User: I have a nanobody against a flavodoxin-like domain-containing protein from Burkholderiales. How does it sit?

Target: MKRILVVYYSRNGHTEFLAQQIAARCHADLERIEYRHKRQGVIGYLRSAAEAVLGLRPAIERMHRRPADYDLVIVGTPVWCWNVASPLRTWLQRHHGALANVAVFCTCAGSGQAKALDDLEDLCGHRALARLAMTERALGQCRRDPAFRHFLLELKRVRSVSVSLPPTQDRALA

Starting design: QVQLQESGGGLVQAGGSLRLSCAASGSVASDDTMGWYRQAPGKQREFVAISTEGKNYYAGSVKGRFTISRDNAKNTVYLQMNSLEPEDTAVYYCNVNTEEGNYWGQGTQVTVSA

Structure prediction before any mutation:
């Protein structure tokens, strides 16, 4: 598993910082999702929150990295009202069929992380090879955080033994 | 504890260059993160560039024009800013993230006149 891409959305920089730390330590390419039409200010914030609650898929800017070119795509979101950030829904709708292997992460203020990670896996169409949730508070010392270290170790292990993983769904094993 | 001293800001005409410096008072390991963020009036602080684990990352708006570099012997990070535009006008903040904490500088003003 040689080529890794980190794709993320971030409004206030928390998810962006975590994405950068992951990308550097995995030797991954890094690409940020942007709204096509800005969501600035109080009105922009409220619009983004409503989009997240309603599960909407706003227009996003053209991306330069193609997920089909990567063996592993690591997808990151802030948690908004217990939901995945809406620009990421748009990206995943467009690209989930091109994802061979996935890992997922999120940043949150204190709650909603489990649901957001579950939703990310559903939107990707794959079970993730690794999952990470970090609170915004924990980001200040993320390198000491046991979940962060464990996440990186899980990614390192799967990079060394497989090129891709088959879907885990099997009607006989359900 | 890490204390940060920023320098190199100022006024420059469009097309000009500036070099920002940020010296950290404490020990900063090569795998720690050093970087630059900026905040324009009425806007949120935004990412500009970071250096971590021997990798450099840039915001799309500055890629190709700005270069981050480090001198680990001096615990100092630099931002070389070329081809400056009025839209680059902001307070630029140094950031250092270590195993012990996340530290910010006081900020230095960069003003780019048309």
């Amino acid at each position: 598993m040689k080529r890794i891409l980190v794709v993320y959305y971030s409004r206030n920089g928390h998810t962006e910082f975590l994405a950068q730390q992951i990308a550097a330590r995995c030797h991954a390419d890094l690409e940020r999702i942007e709204y096509r039409h800005k969501r600035q200010g109080v009105i922009g914030y409220l619009r983004s929150a409503a989009e997240a609650v309603l599960g909407l898929r706003p227009a996003i800017e053209r991306m330069h990295r193609r997920p089909a070119d990567y063996d592993l795509v690591i997808v990151g979101t802030p948690v908004w009202c217990w939901n995945v950030a809406s620009p990421l829904r748009t990206w995943l709708q467009r690209h989930h069929g091109a994802l061979a292997n996935v890992a997922v992460f999120c940043t949150c203020a204190g709650s909603g992380q489990a649901k957001a990670l579950d939703d990310l896996e559903d939107l990707c169409g794959h079970r993730a090879l690794a999952r990470l949730a970090m609170t915004e508070r924990a980001l200040g010392q993320c390198r000491r955080d046991p979940a962060f270290r464990h996440f990186l170790l899980e990614l390192k292990r799967v990079r060394s033994v497989s090129v891709s993983l088959p879907p885990t769904q099997d009607r006989a094993l359900a | 504890q890490v204390q940060l001293q920023e320098s190199g800001g100022g006024l420059v005409q469009a097309g000009g260059s500036l070099r920002l410096s940020c010296a950290a008072s404490g020990s900063v390991a090569s795998d720690d993160t050093m970087g630059w963020y900026r905040q324009a009036p009425g806007k949120q602080r935004e990412f500009v560039a970071i250096s971590t684990e021997g990798k450099n990352y840039y915001a799309g708006s500055v890629k190709g024009r700005f270069t981050i570099s480090r001198d680990n012997a001096k615990n100092t990070v630099y931002l070389q800013m070329n081809s400056l535009e009025p839209e680059d006008t902001a307070v630029y903040y140094c950031n250092v993230n270590t195993e012990e904490g996340n530290y910010w500088g006081q900020g230095t003003q960069v003003t780019v006149s048309a």

Reply: The structures and effects here all come from computational prediction, judged at the interface, rather than from measurement. Numbering is sequential along each chain.

The binder's CDR2 and framework F47 lie along the target helix running through E16, Q20 and A24. In CDR1, T33 hydrogen-bonds to target Q21, while D31 and D32 form salt bridges with target R143. CDR3 meets the target stretch from G140 to R144.

User: The binder's I50, in CDR2, rests against target Q20. How does I50L compare with the starting design?

Reply: It is predicted to bind far more weakly, with no reliable placement on the target. Leucine is the same size but branches farther out, so shape probably matters here.

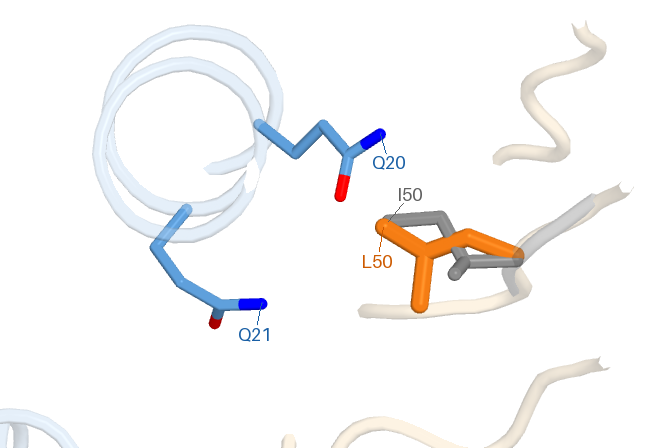
I50L overlaid on the earlier pose near Q20 and Q21, with the old side chain gray, the new one orange and target residues blue. Here and below, any dashes link polar atoms that lie close in one sampled model; a bond that most other predictions lack is treated as absent in the text.

User: Y57 in CDR2 touches target A23, A24 and L30, hydrogen-bonding to both alanine backbones. Is Y57R favourable or unfavourable?

Reply: Strongly unfavourable in the prediction. No dependable pose emerges. Arginine can donate hydrogen bonds, but likely cannot replace a flat ring on this nonpolar patch.

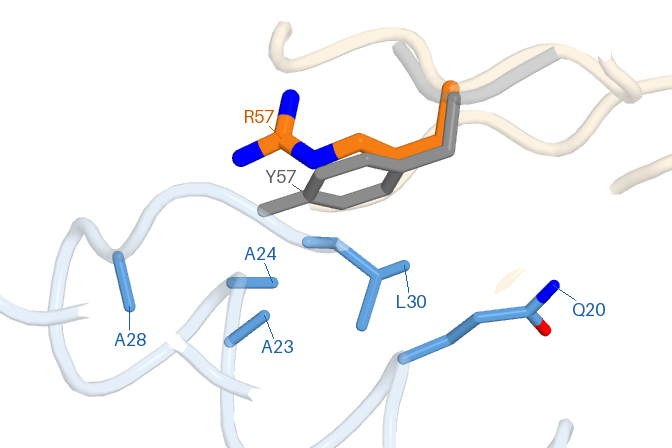
Y57R overlaid near target A23, A24 and L30.

User: N97 in CDR3 leans on target F17 and hydrogen-bonds to the G140 backbone. What does N97T do to binding strength?

Reply: Predicted strength drops sharply, and the pose becomes uncertain. Threonine's hydroxyl may be too close to its own backbone to reach where the amide does.

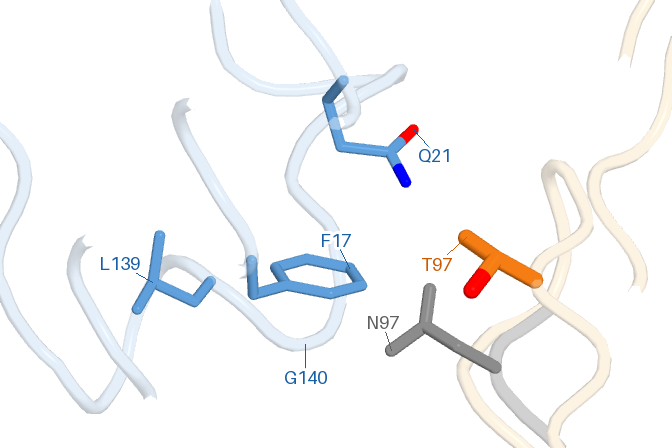
N97T with target F17 and G140.

User: D31 and E99 both form salt bridges with target R143, and make backbone hydrogen bonds with target R25 and R144 respectively. Does D31E with E99L at least match the starting design?

Reply: Yes, it is predicted to surpass it, and becomes the working design. E31 makes backbone hydrogen bonds with target R25 and R143, while L99 nestles against target R143 and P167. Both salt bridges go, as does binder E100's hydrogen bond to target Q141. Nonpolar packing may compensate, but neither swap can be credited alone.

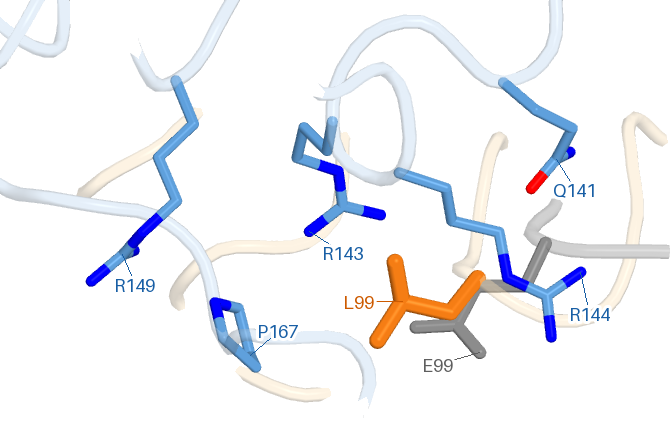
E99L with target R143, R144 and P167.

User: N102 in CDR3 now only grazes target Q141. Does N102D make a better or a worse binder?

Reply: A much worse one, by prediction, with no settled pose. So light a contact doesn't explain the loss.

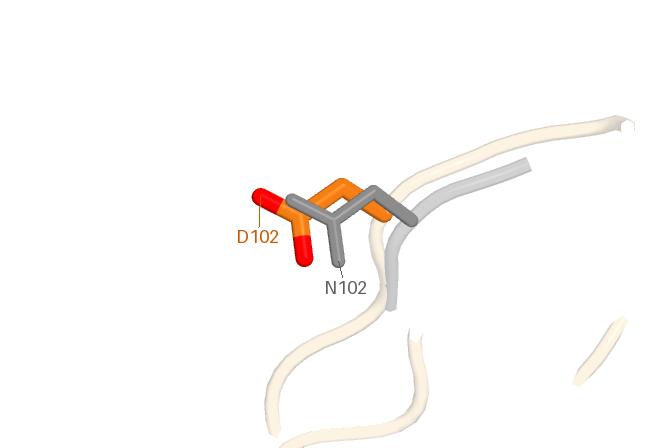
N102D overlaid, with no target residue close enough to draw.

User: Neighbouring G101 also just brushes target Q141. Would skipping G101A mean missing a better binder?

Reply: No, predicted binding declines steeply, leaving no trustworthy pose. The loop may need a backbone turn that glycine makes easily.

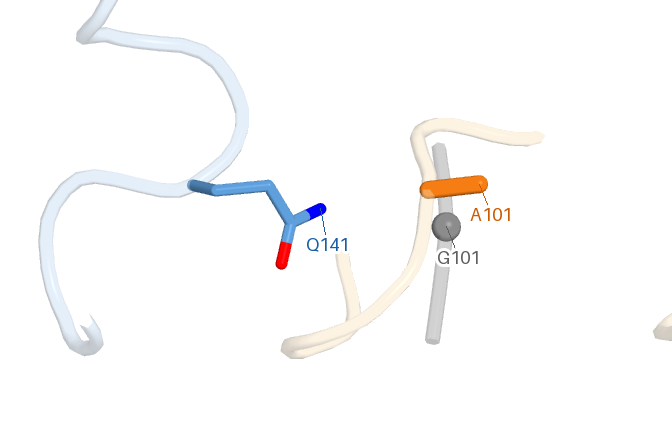
G101A overlaid near target Q141.

User: N97 still hydrogen-bonds to the target's G140 backbone. How does N97V compare with the working design?

Reply: It is expected to bind much more weakly, and cannot be placed with confidence. Valine, like threonine, branches early and lacks the amide, suggesting that asparagine's reach and hydrogen bonding matter.

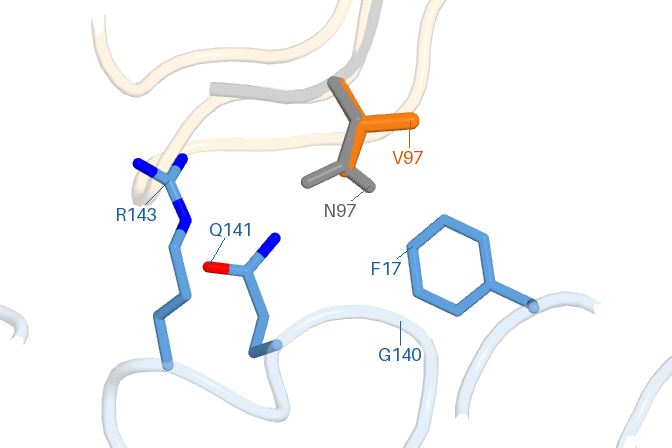
N97V overlaid near target F17 and G140.

User: E100 in CDR3 hardly reaches target Q141. Is E100D favourable or unfavourable?

Reply: Favourable in the prediction, so it joins the working design. D100 gains a salt bridge with target R144. The shorter side chain probably holds the same charge in a better position.

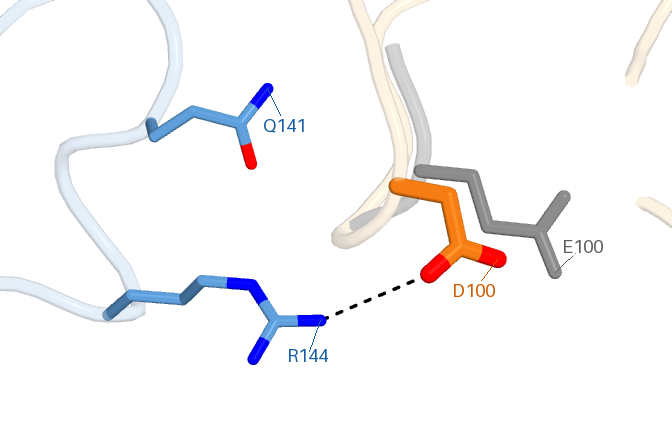
E100D with target Q141 and R144.

User: T33 hydrogen-bonds to target Q21, and D100 pairs with target R144. What is the impact of T33R with D100F?

Reply: Computed binding strength falls heavily, and no clear pose remains. R33 adds bulk and positive charge near the target's arginines, while F100 cannot form the salt bridge. Either or both could be responsible.

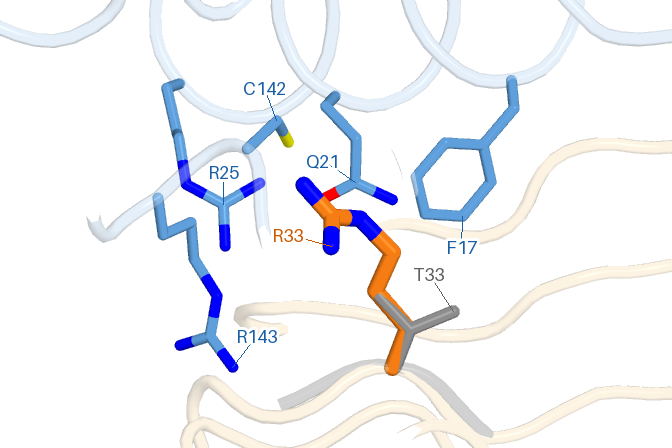
T33R overlaid near target Q21, R25 and R143.

User: D32 forms a salt bridge with target R143. Does D32Q at least match the working design?

Reply: No, it is predicted to fall far short, without a credible pose. Neutral glutamine likely fails because it removes the remaining salt bridge to that arginine.

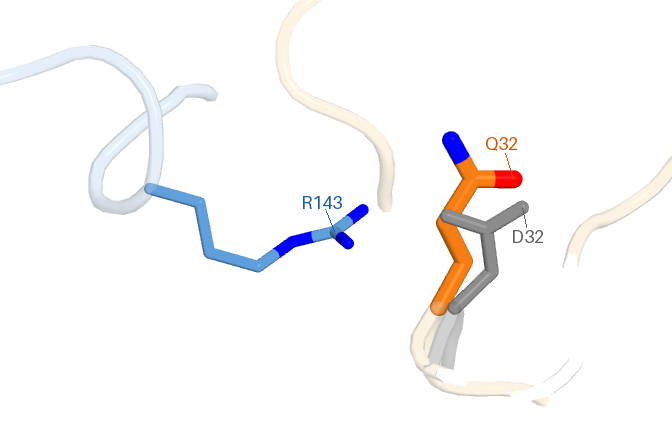
D32Q overlaid near target R143.

User: K55 in CDR2 lies against target A24 and H27. Is the K55T variant a better or a worse binder?

Reply: A worse one, as modelled. T55 keeps no consistent target contact, probably because it is too short. Binder Y57 gains a hydrogen bond to the target's A28 backbone, apparently too little to compensate.

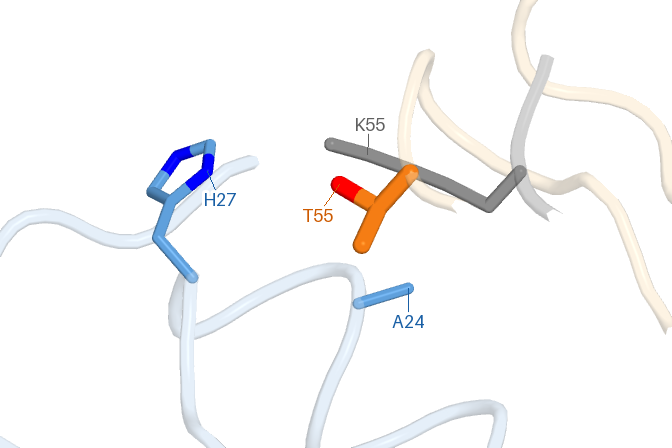
K55T with target A24 and H27.

User: T52 in CDR2 skims target Q20, Q21, A24 and R25. Would omitting T52D cost me a better binder?

Reply: No, expected binding drops a long way, and the placement is unreliable. Despite target R25 nearby, a charge this close to the helix may lose contact with water without finding a partner.

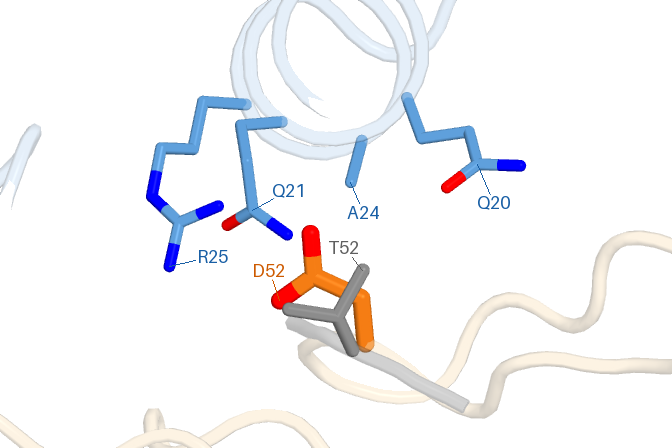
T52D overlaid near target Q20, Q21, A24 and R25.

User: Back at G101, with its faint contact to target Q141, how does G101R compare with the working design?

Reply: It is predicted to bind far more weakly, with no convincing pose. Since even alanine fares badly, losing glycine is a likelier cause than adding charge.

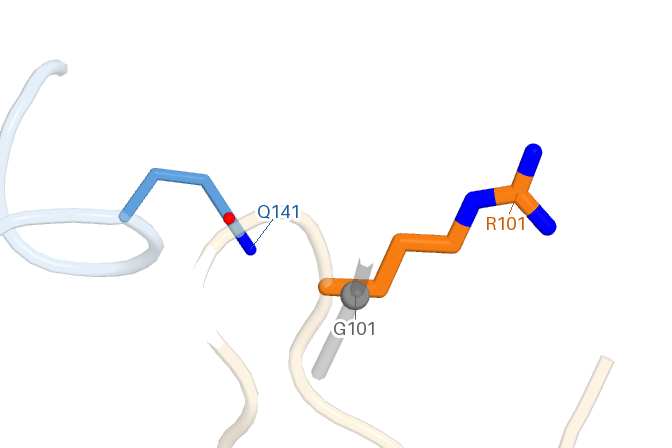
G101R overlaid near target Q141.

User: Is K55Y, replacing the lysine that rests on target A24 and H27, favourable or unfavourable?

Reply: Very unfavourable, as computed, and the pose is in doubt. Neither threonine nor tyrosine offers lysine's flexible reach or positive charge, and the ring may also crowd the site.

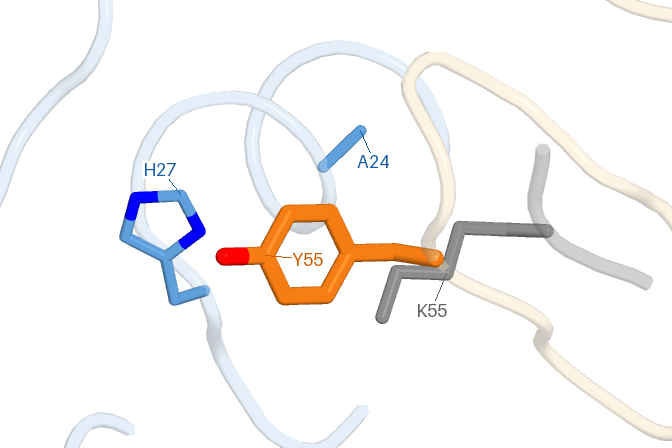
K55Y with target A24 and H27.

User: D100 holds its salt bridge with target R144. How does D100P affect binding strength?

Reply: Predicted strength decreases greatly, with no firm pose. Proline removes the charge and constrains the backbone, and both could hurt this loop.

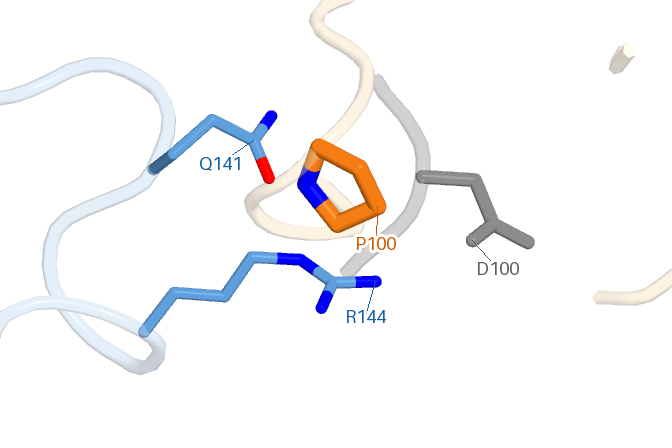
D100P overlaid near target Q141 and R144.

User: E31 makes backbone hydrogen bonds with target R25 and R143, and G101 sits at the edge of target Q141. Does E31S with G101L at least equal the working design?

Reply: No, the prediction puts it far below, with no secure placement. The other G101 swaps suggest that losing glycine could be enough, so this says little about E31S.

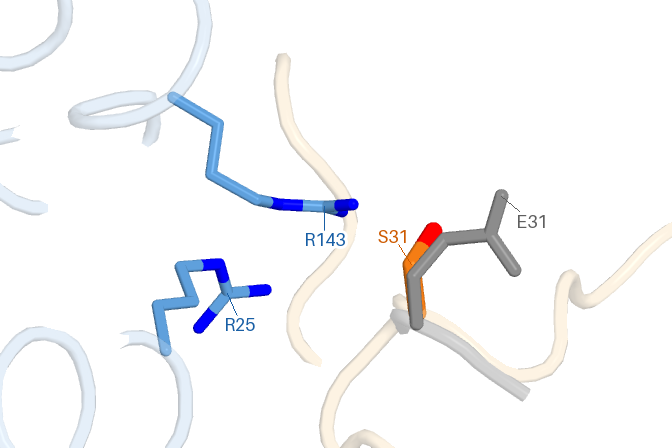
E31S overlaid near target R25 and R143.

User: G54 in CDR2 has no lasting contact with the target. Does G54Y make a better or a worse binder?

Reply: A better one, by prediction, and it enters the working design. Y54 lies against target A24, H27 and A28 and hydrogen-bonds to the H27 backbone, probably filling unused space at the helix's end.

Its neighbours adjust too. T52 settles onto target A24, K55 trades contact with A24 for a salt bridge with target D29, and Y57 hydrogen-bonds to the target's A28 backbone. Binder E53 stops packing against target A24 and R25.

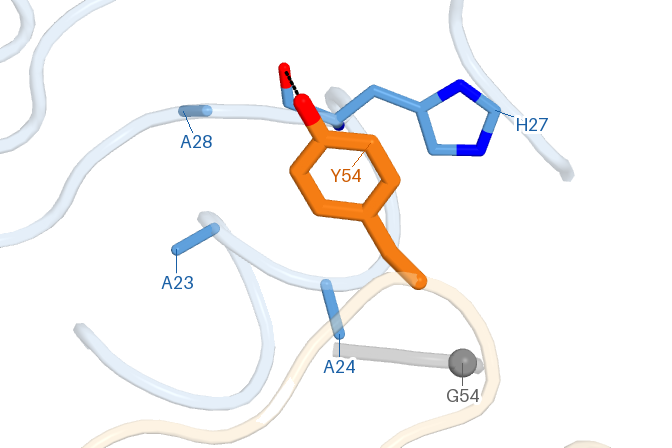
G54Y with target A24, H27 and A28, and the old binder overlaid on the new pose.

User: I50 touches target Q20, while L99 lies along target R143 and R144, with a backbone hydrogen bond to R144. Would passing over I50N with L99F mean missing a better binder?

Reply: No, modelled binding declines severely, and no reliable pose is found. Asparagine gives up nonpolar packing at a position sensitive even to leucine, and phenylalanine may be too bulky beside the arginines. Their effects can't be separated.

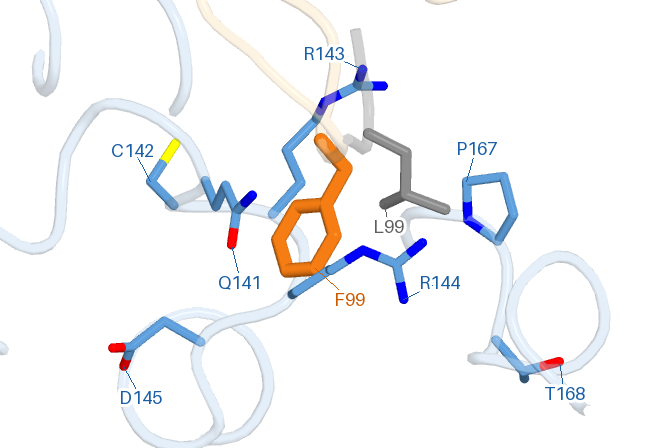
L99F overlaid near target R143, R144 and P167.

User: Which design is best overall?

Reply: The one carrying D31E, G54Y, E99L and E100D. It is predicted to bind far better than the starting design, and its interface is modelled with confidence.

Final design: QVQLQESGGGLVQAGGSLRLSCAASGSVASEDTMGWYRQAPGKQREFVAISTEYKNYYAGSVKGRFTISRDNAKNTVYLQMNSLEPEDTAVYYCNVNTLDGNYWGQGTQVTVSA

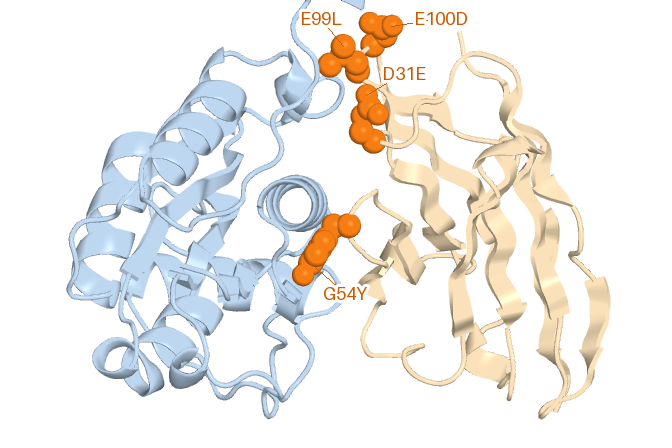
The final complex, with the target pale blue, the binder pale orange and side chains that differ from the start as orange spheres.

User: What does this target want from a binder?

Reply: The predictions favor covering two patches. Along the target helix and the residues just beyond it, they favor isoleucine at binder position 50 against Q20, a small uncharged T52 against A24, and tyrosines at 54 and 57 that combine packing with hydrogen bonds to the target backbone. Long, positive K55 reaches target D29. Binder F47 and T33 also meet the helix, though neither is changed on its own.

Around the target's arginines, they favor aspartates at binder positions 32 and 100, pairing with R143 and R144, and asparagine at 97 to reach the G140 backbone. L99 packs along both arginines and E31 makes a backbone hydrogen bond with target R25, but those two are supported only as a pair.

The predictions argue against replacing the binder's G101, removing the charge at 32 or 100, adding an acid at 52 or 102, or putting short branched side chains at 97. Even a swap as mild as I50L, or one at a position that scarcely touches the target, can carry a large predicted cost.